Design review of a minibinder for a bacterial AIG2-like protein

The target was a bacterial protein containing a gamma-glutamylcyclotransferase AIG2-like domain.

Target sequence: MYHFGYGSNLSIDFVKKELIPNAKFVMNGYLPNFEVQFPFWSEKRQGGFSGIMEAPGELVHGALYEVTEQELLTLDNLEGVYKDLYKRETFLVLGEDGKFHPADLYRVIDPKGPFPPSRSYVEIMLTGARGLDLDPEYIKKIEEFYRQGQ

The starting design was a minibinder of 92 residues: MRSPREVSEEIYRRLSPENKRRLRRLLDIQGRFAPGGAEIEEEANEALEELKEIVEEENLKEVAEEGFPKIPPQVRILAIALAAAGIVAAER

Backbone model:
Amino acid sequence: MYHFGYGSNLSIDFVKKELIPNAKFVMNGYLPNFEVQFPFWSEKRQGGFSGIMEAPGELVHGALYEVTEQELLTLDNLEGVYKDLYKRETFLVLGEDGKFHPADLYRVIDPKGPFPPSRSYVEIMLTGARGLDLDPEYIKKIEEFYRQGQ
Amino acid sequence: MRSPREVSEEIYRRLSPENKRRLRRLLDIQGRFAPGGAEIEEEANEALEELKEIVEEENLKEVAEEGFPKIPPQVRILAIALAAAGIVAAER
């Protein structure tokens, strides 16, 4: 089963160190007609955390991980699914192999703001995006999130 | 340089009425309209082969090359064509 990471989960190192130690990165993936915003406020970090929002004509870049059912349950807890913070949804993600892959991702249940991004969170995104060698124009968008952040 | 939306709009203008309908079906499959995902993976990938036919029939490769140079070309064109369908659906 696949998980699609578009926020901090762009960083393979972050995912393995902080979330699911046996995570298996497979390939980059793309989700059409969505964009990344920061519609979730973190009191702990005093800034916005990422979420995808419908945006016709846009393209979210991310990472596909092969995960076990147990690893998905672990992610559910870490994303606050049982606290109604994020919800897990299955989307068809276009992989770099030219195929749709059903992949589980996490969306904000009650989007607000958007808020100024948390800079520490965006640093994880930037590290991940560079490590995945994402498109330079997409990396520039993430760099702009950092500049807008706090 | 052309924005992703400008590229998607040009792709939409090139599509025949029949190919617009075919592309709309792929949009209906993609994303959260595919609960469970794994149960329709084969159907979705059969539909994606249809998208590849549309790309060829309409000669879309050159138009899509203007955006996202790091995405492999064959994937780039599919992603942009799907984005184009989303723009059209949103305008209605």

The site spanned target strands bearing Tyr30, Leu59, Leu92, Leu94 and Phe100, a loop around Gly57, and an acidic stretch from Asp133 to Glu137. All structures and binding changes described here were predicted by computation, and none was observed experimentally. Each variant was made from the baseline, meaning the best design at that point, and compared with it.

Introducing S8I and I71L gave essentially no shift in predicted binding. The binder's Ile8 reached target Gly57, where serine had made no steady contact, and Leu71 lay against target Tyr30 as isoleucine had. New contacts with the target's Glu58, Glu96 and Glu137 came with the loss of one to His61. The starting design remained the baseline.

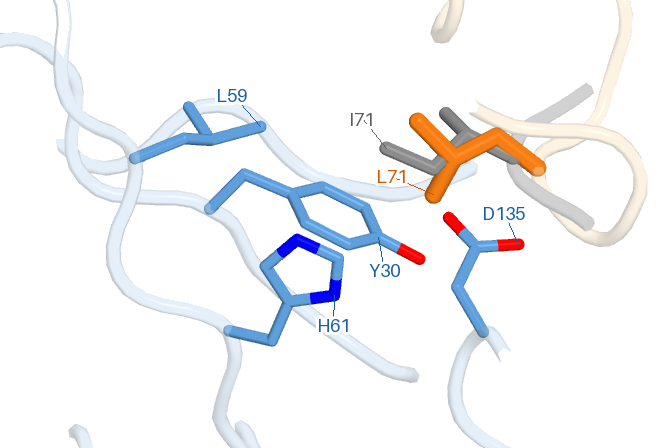
I71L is shown with the old side chain in gray, the new in orange, and target Tyr30, Leu59, His61 and Asp135 in blue. Dashes in these pictures mark polar contacts in a single prediction; the discussion ignores those that don't recur across predictions.

The Q30D and R32F variant was predicted to enhance affinity. Asp30 gave up the glutamine's hydrogen bond to the target's Leu92 backbone and its contact with Phe100. However, binder Phe32 settled against Phe100, whereas arginine had only grazed target Phe91, and binder Phe33 and Pro35 gained contacts too. Pairing two aromatic rings plausibly helped, although neither replacement was tested alone. Both were carried forward.

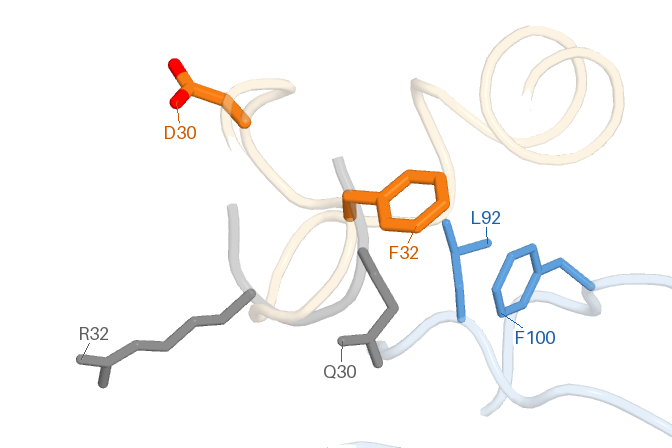
R32F and Q30D are shown near target Leu92 and Phe100, with the old binder laid onto the new pose.

When S8I was applied alone, modelled binding strengthened. In this baseline, Ser8 had hydrogen-bonded to the backbone of target Gly57. Isoleucine kept only the packing there, while binder Pro4 gained contact with target Glu137 and Arg5 with Gly57. Glycine leaves its backbone exposed, which may have suited a larger nonpolar neighbor. S8I joined the baseline.

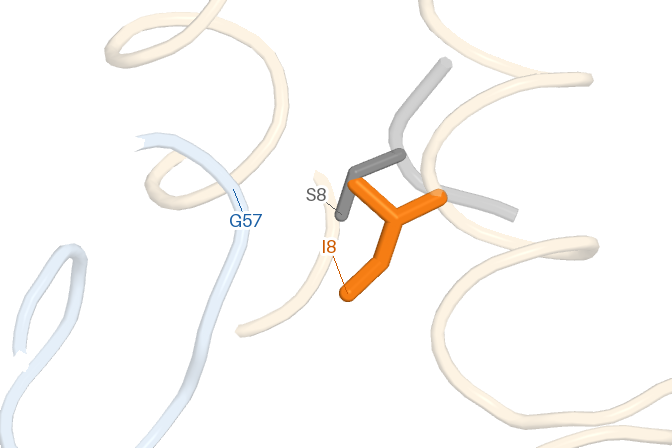
S8I is shown beside target Gly57.

Given I71L, the next variant was expected to fall short of the baseline. Either side chain lay against target Tyr30, but with leucine the binder's Arg5 and Ile8 lost their packing against target Gly57, and its Phe68 left target Asp135. The different branching may have shifted how the binder sat. Ile71 stayed.

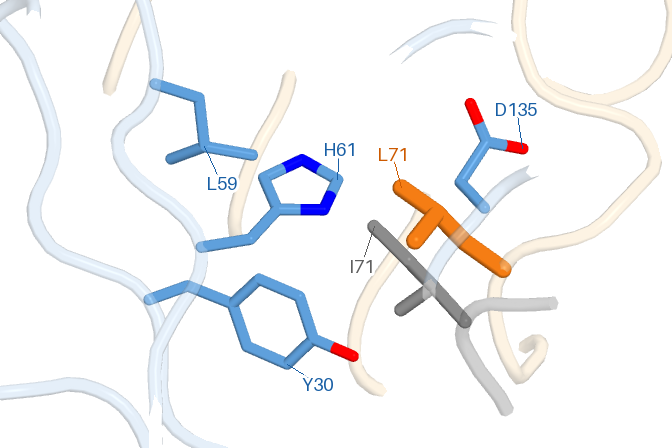
I71L is shown with target Tyr30, Leu59, His61 and Asp135.

Introducing I40V and P72Y brought a decline in predicted binding. Valine, one carbon smaller, scarcely reached the target's Leu92, on which Ile40 had rested. Tyr72 met target Glu96 just as proline had. Thinner packing or the loss of proline's rigidity could have been responsible, and neither replacement was kept.

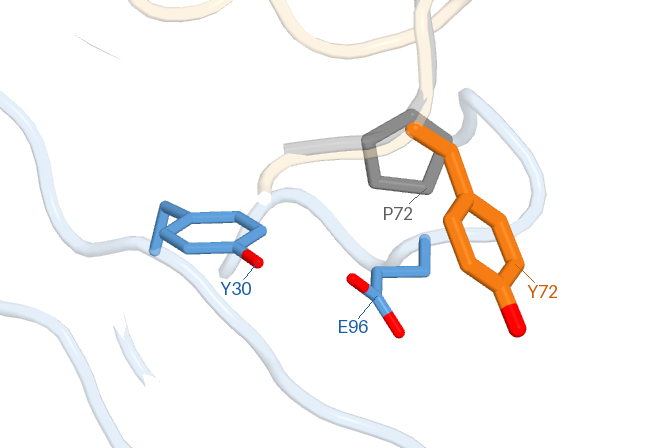
P72Y is shown with target Tyr30 and Glu96.

The L48H and F68H variant sharply reduced computed affinity and was dropped. Leu48 had touched target Lys99 and Phe100, but histidine kept only Phe100. His68 barely reached target Asp135, against which phenylalanine had lain, and binder Lys70 lost its backbone hydrogen bond to that residue. Polar rings seemed poor substitutes for hydrophobic packing, though their effects could not be separated.

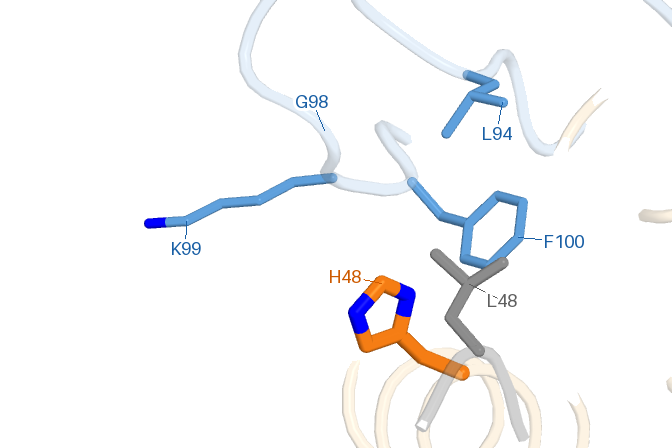
L48H is shown with target Leu94, Gly98, Lys99 and Phe100.

When L48M was applied, predicted binding weakened greatly. Like histidine, methionine retained target Phe100 and lost Lys99. Since methionine is also nonpolar, the position appeared to need leucine's branched shape as well as its hydrophobicity. Leu48 stayed.

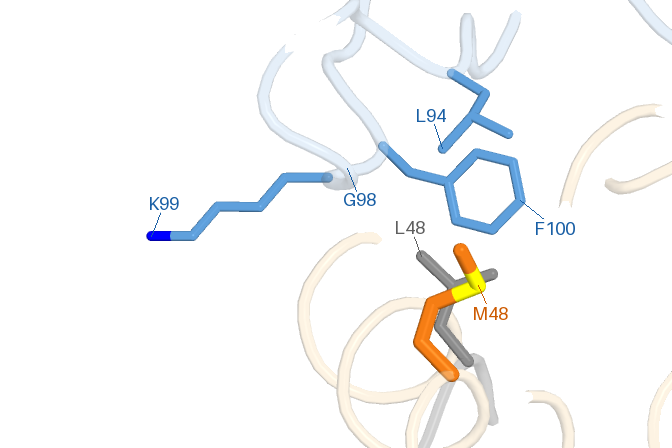
L48M is shown with target Leu94, Gly98, Lys99 and Phe100.

Given I87Q, the binder was expected to bind less well than the baseline. Glutamine still lay against target Gly57, but binder Arg5 and Ile8 lost their packing there, and Arg5 lost a hydrogen bond to the target's Pro56 backbone. Isoleucine, which was retained, may have helped organize these residues around the target loop.

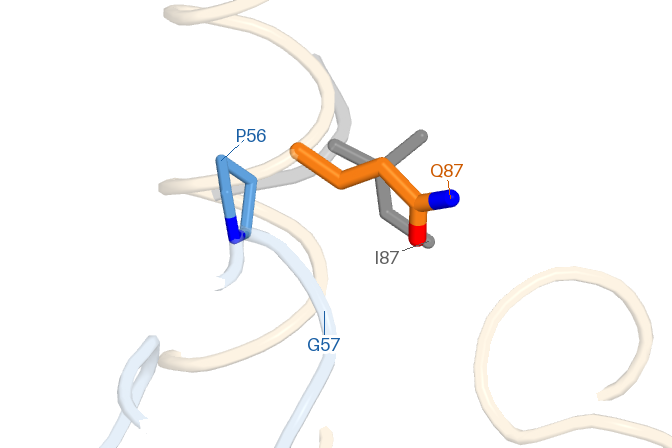
I87Q is shown with target Pro56 and Gly57.

Introducing P4A and R5I lowered predicted binding, and the pair was set aside. Ala4 traded proline's packing against target Glu137 for a backbone hydrogen bond. Arg5 had formed a salt bridge with target Glu58 and hydrogen bonds to the Pro56 and Gly57 backbone, while isoleucine merely brushed Glu58. Losing that polar network was a likely cost, although R5I was not tested alone.

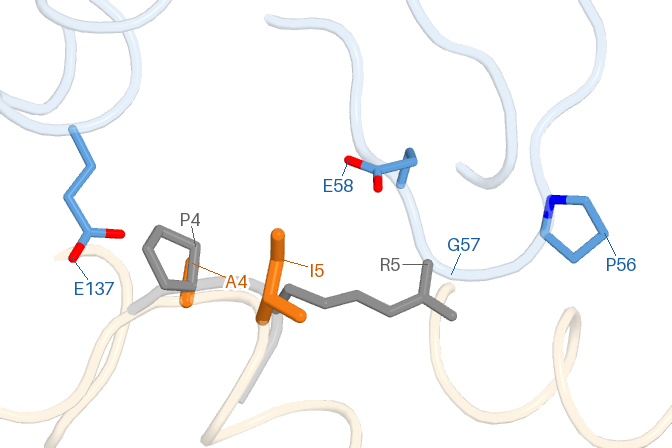
R5I and P4A are shown with target Pro56, Gly57, Glu58 and Glu137.

The F33L and A38F variant was modelled as reducing affinity. Binder Phe33 had rested on target Pro32, whereas leucine only skimmed that residue and its neighbors. Phe38 kept alanine's contact with target Pro102 and added Thr90. That extra contact may not have repaid the loss of the ring at position 33. The baseline stood.

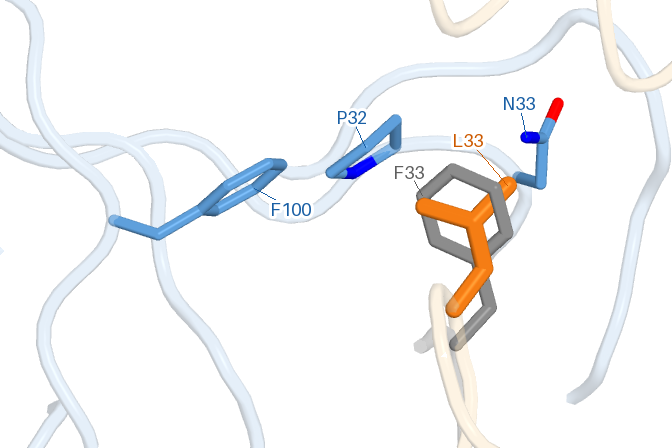
F33L is shown with target Pro32, Asn33 and Phe100.

When A79Y and L82M were applied, computed binding weakened greatly. Tyr79 remained on target Leu59, as alanine had been. Leu82 had bridged target Pro32 and Phe100 and made a backbone hydrogen bond to Asn33, but methionine lay against Glu58 and Leu59 instead. This suggested that the helix carrying both replacements had been displaced, and neither was kept.

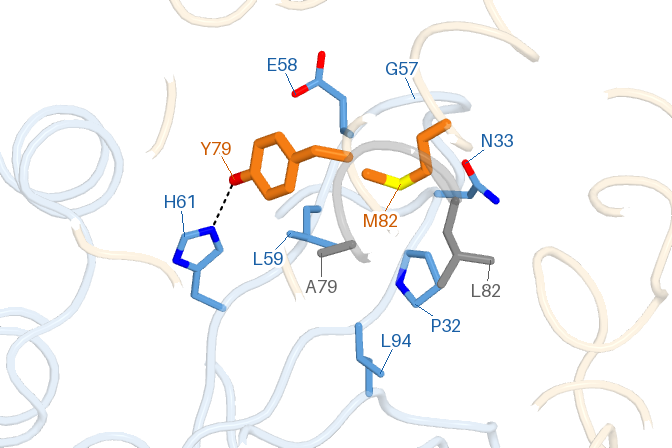
L82M and A79Y are shown with target residues including Pro32, Asn33, Glu58 and Leu59.

Given Q74E, the variant was expected to roughly equal the baseline. Glutamine had only grazed target Glu96, and glutamate made no lasting contact, so there was apparently little to lose. Gln74 stayed.

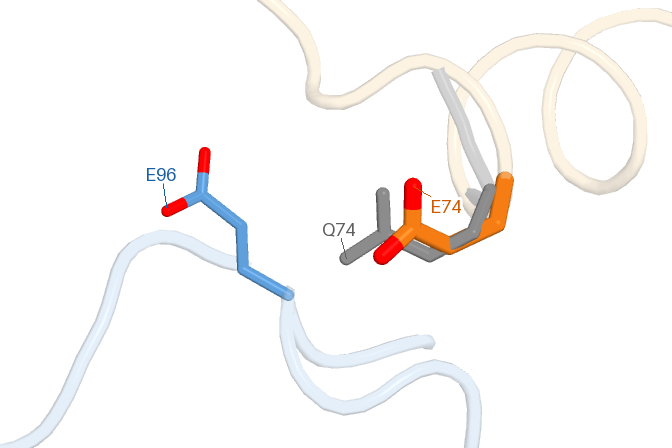
Q74E is shown near target Glu96.

Introducing A44R and I71G produced a large decline in predicted binding. Arg44 added target Leu92 to alanine's contact with Phe100, while Gly71 abandoned target Tyr30 and barely reached Glu96. A bulky charge on a hydrophobic patch and an uncovered tyrosine were both plausible costs. The pair was discarded.

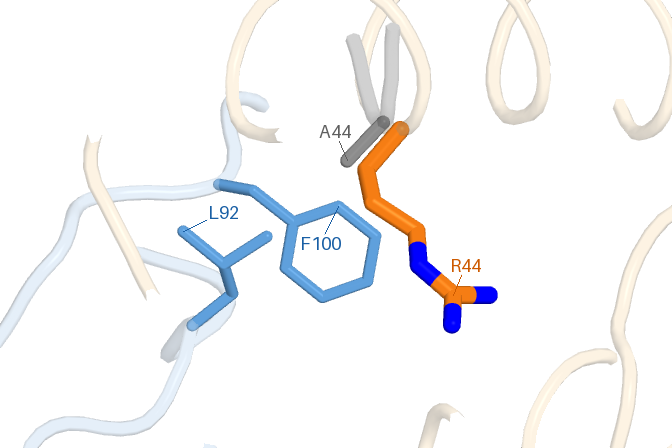
A44R is shown with target Leu92 and Phe100.

The Y12A and A34R variant greatly enhanced predicted affinity and became the baseline. Direct contacts did not explain this. Position 12 had no steady partner before or after, and Arg34 only brushed target Phe91, much as alanine had brushed Thr90 and Phe91. Elsewhere, binder Gly31 gained a backbone-to-backbone hydrogen bond with target Leu92, Phe32 also reached Leu92, and Ile40 reached target Pro102. Binder Ile8, Phe33 and Ala38 each lost a contact. The pair may have acted indirectly, letting the binder's loop settle along the target strand.

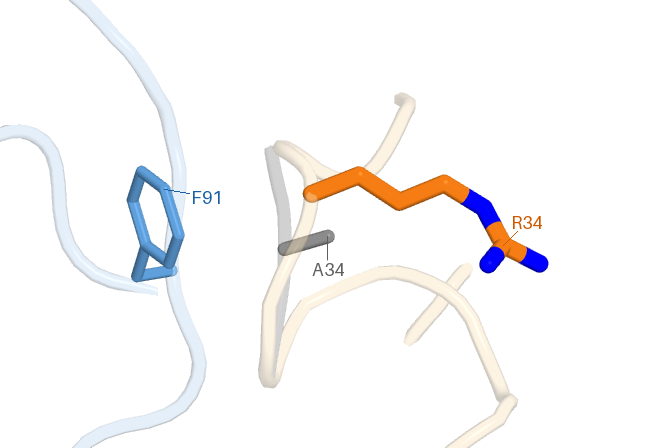
A34R is shown near target Phe91.

When F68L was applied, modelled binding weakened. In this baseline, phenylalanine spanned target Leu59, His61 and Asp135, but leucine reached only Asp135. Binder Gly31 also lost its hydrogen bond to target Leu92. The broad ring seemed better able to cover this patch and was retained.

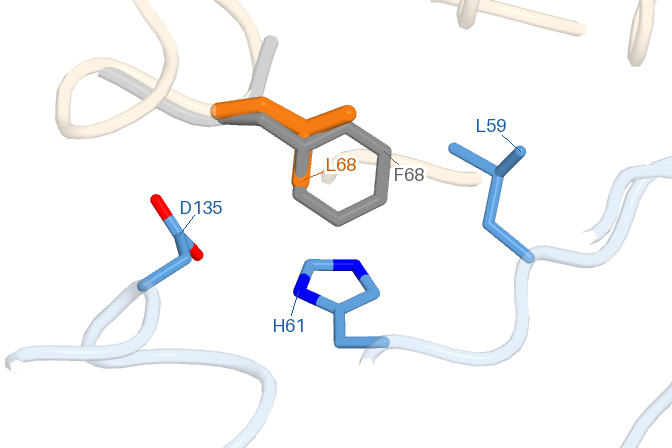
F68L is shown with target Leu59, His61 and Asp135.

Given A79Y alone, the variant was expected to fall far short of the baseline. Tyrosine still touched target Leu59, but binder Gly31 and Ala44 lost their contacts with target Leu92, and Ile40 left target Pro102. The large ring probably wedged apart surfaces that alanine let sit close, which would also fit its earlier result alongside L82M. Ala79 stayed.

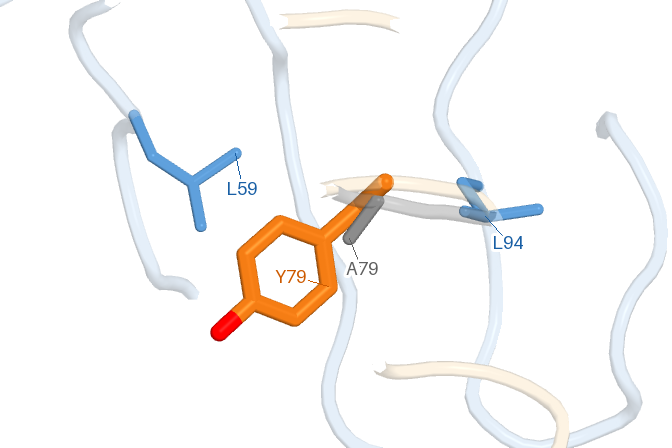
A79Y is shown with target Leu59 and Leu94.

Introducing G31A and G36S led to a decline in predicted binding, and neither was adopted. Ser36 preserved glycine's backbone hydrogen bond with target Thr90, whereas Ala31 exchanged its bond with target Leu92 for simple packing. Glycine at 31 may have allowed a backbone shape that alanine resists. As in the preceding two variants, binder Asn45 gained contacts with target Phe100 without rescuing the result.

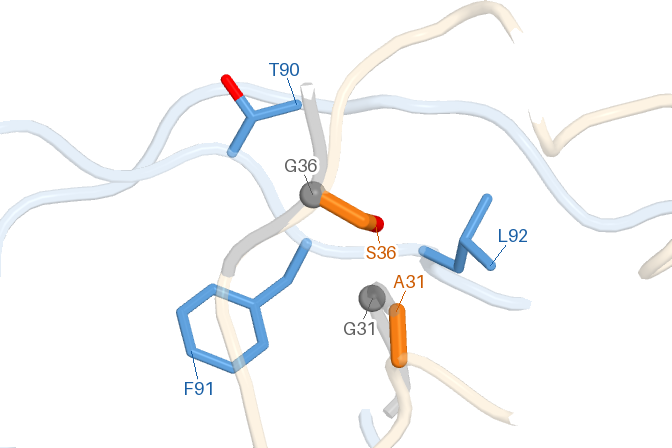
G31A and G36S are shown with target Thr90, Phe91 and Leu92.

The best design overall carried S8I, Y12A, Q30D, R32F and A34R. It was predicted to bind far better than the start, with a confidently modelled interface.

Final sequence: MRSPREVIEEIARRLSPENKRRLRRLLDIDGFFRPGGAEIEEEANEALEELKEIVEEENLKEVAEEGFPKIPPQVRILAIALAAAGIVAAER

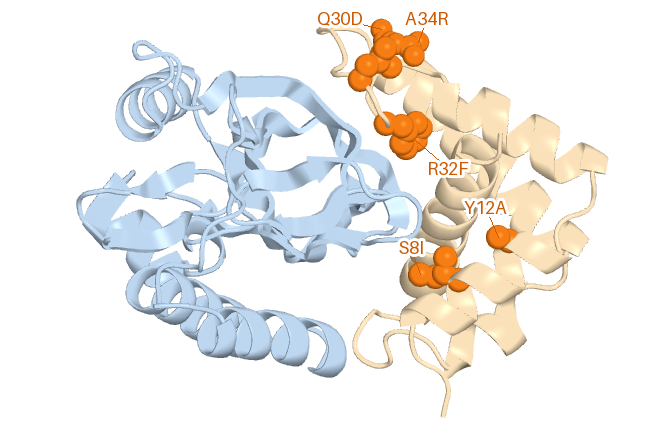
The final complex is shown with the target in pale blue, the binder in pale orange, and side chains that differ from the start as orange spheres.

The predictions favored closely fitted hydrophobic cover over the target's Leu92 and Phe100, supplied by the binder's aromatic Phe32, small Ala44, and branched Ile40, Leu48 and Leu82. Beside these, they favored a binder loop whose Gly31 and Gly36 paired with the backbone of target Leu92 and Thr90. Elsewhere they preferred isoleucine at 71 against target Tyr30, phenylalanine at 68 across target Leu59, His61 and Asp135, and alanine at 79 against Leu59. Nonpolar Ile87 suited target Gly57, while the binder's positive Arg5 and Lys70 met target Glu58 and Asp133.

The predictions argued most clearly against tyrosine's bulk at binder position 79, glutamine at 87, and seemingly conservative swaps at 48, 68 and 71. Variants that removed Arg5, Gly31, Ala44 or Leu82 also fared worse, but each carried a second replacement, so those preferences were less certain.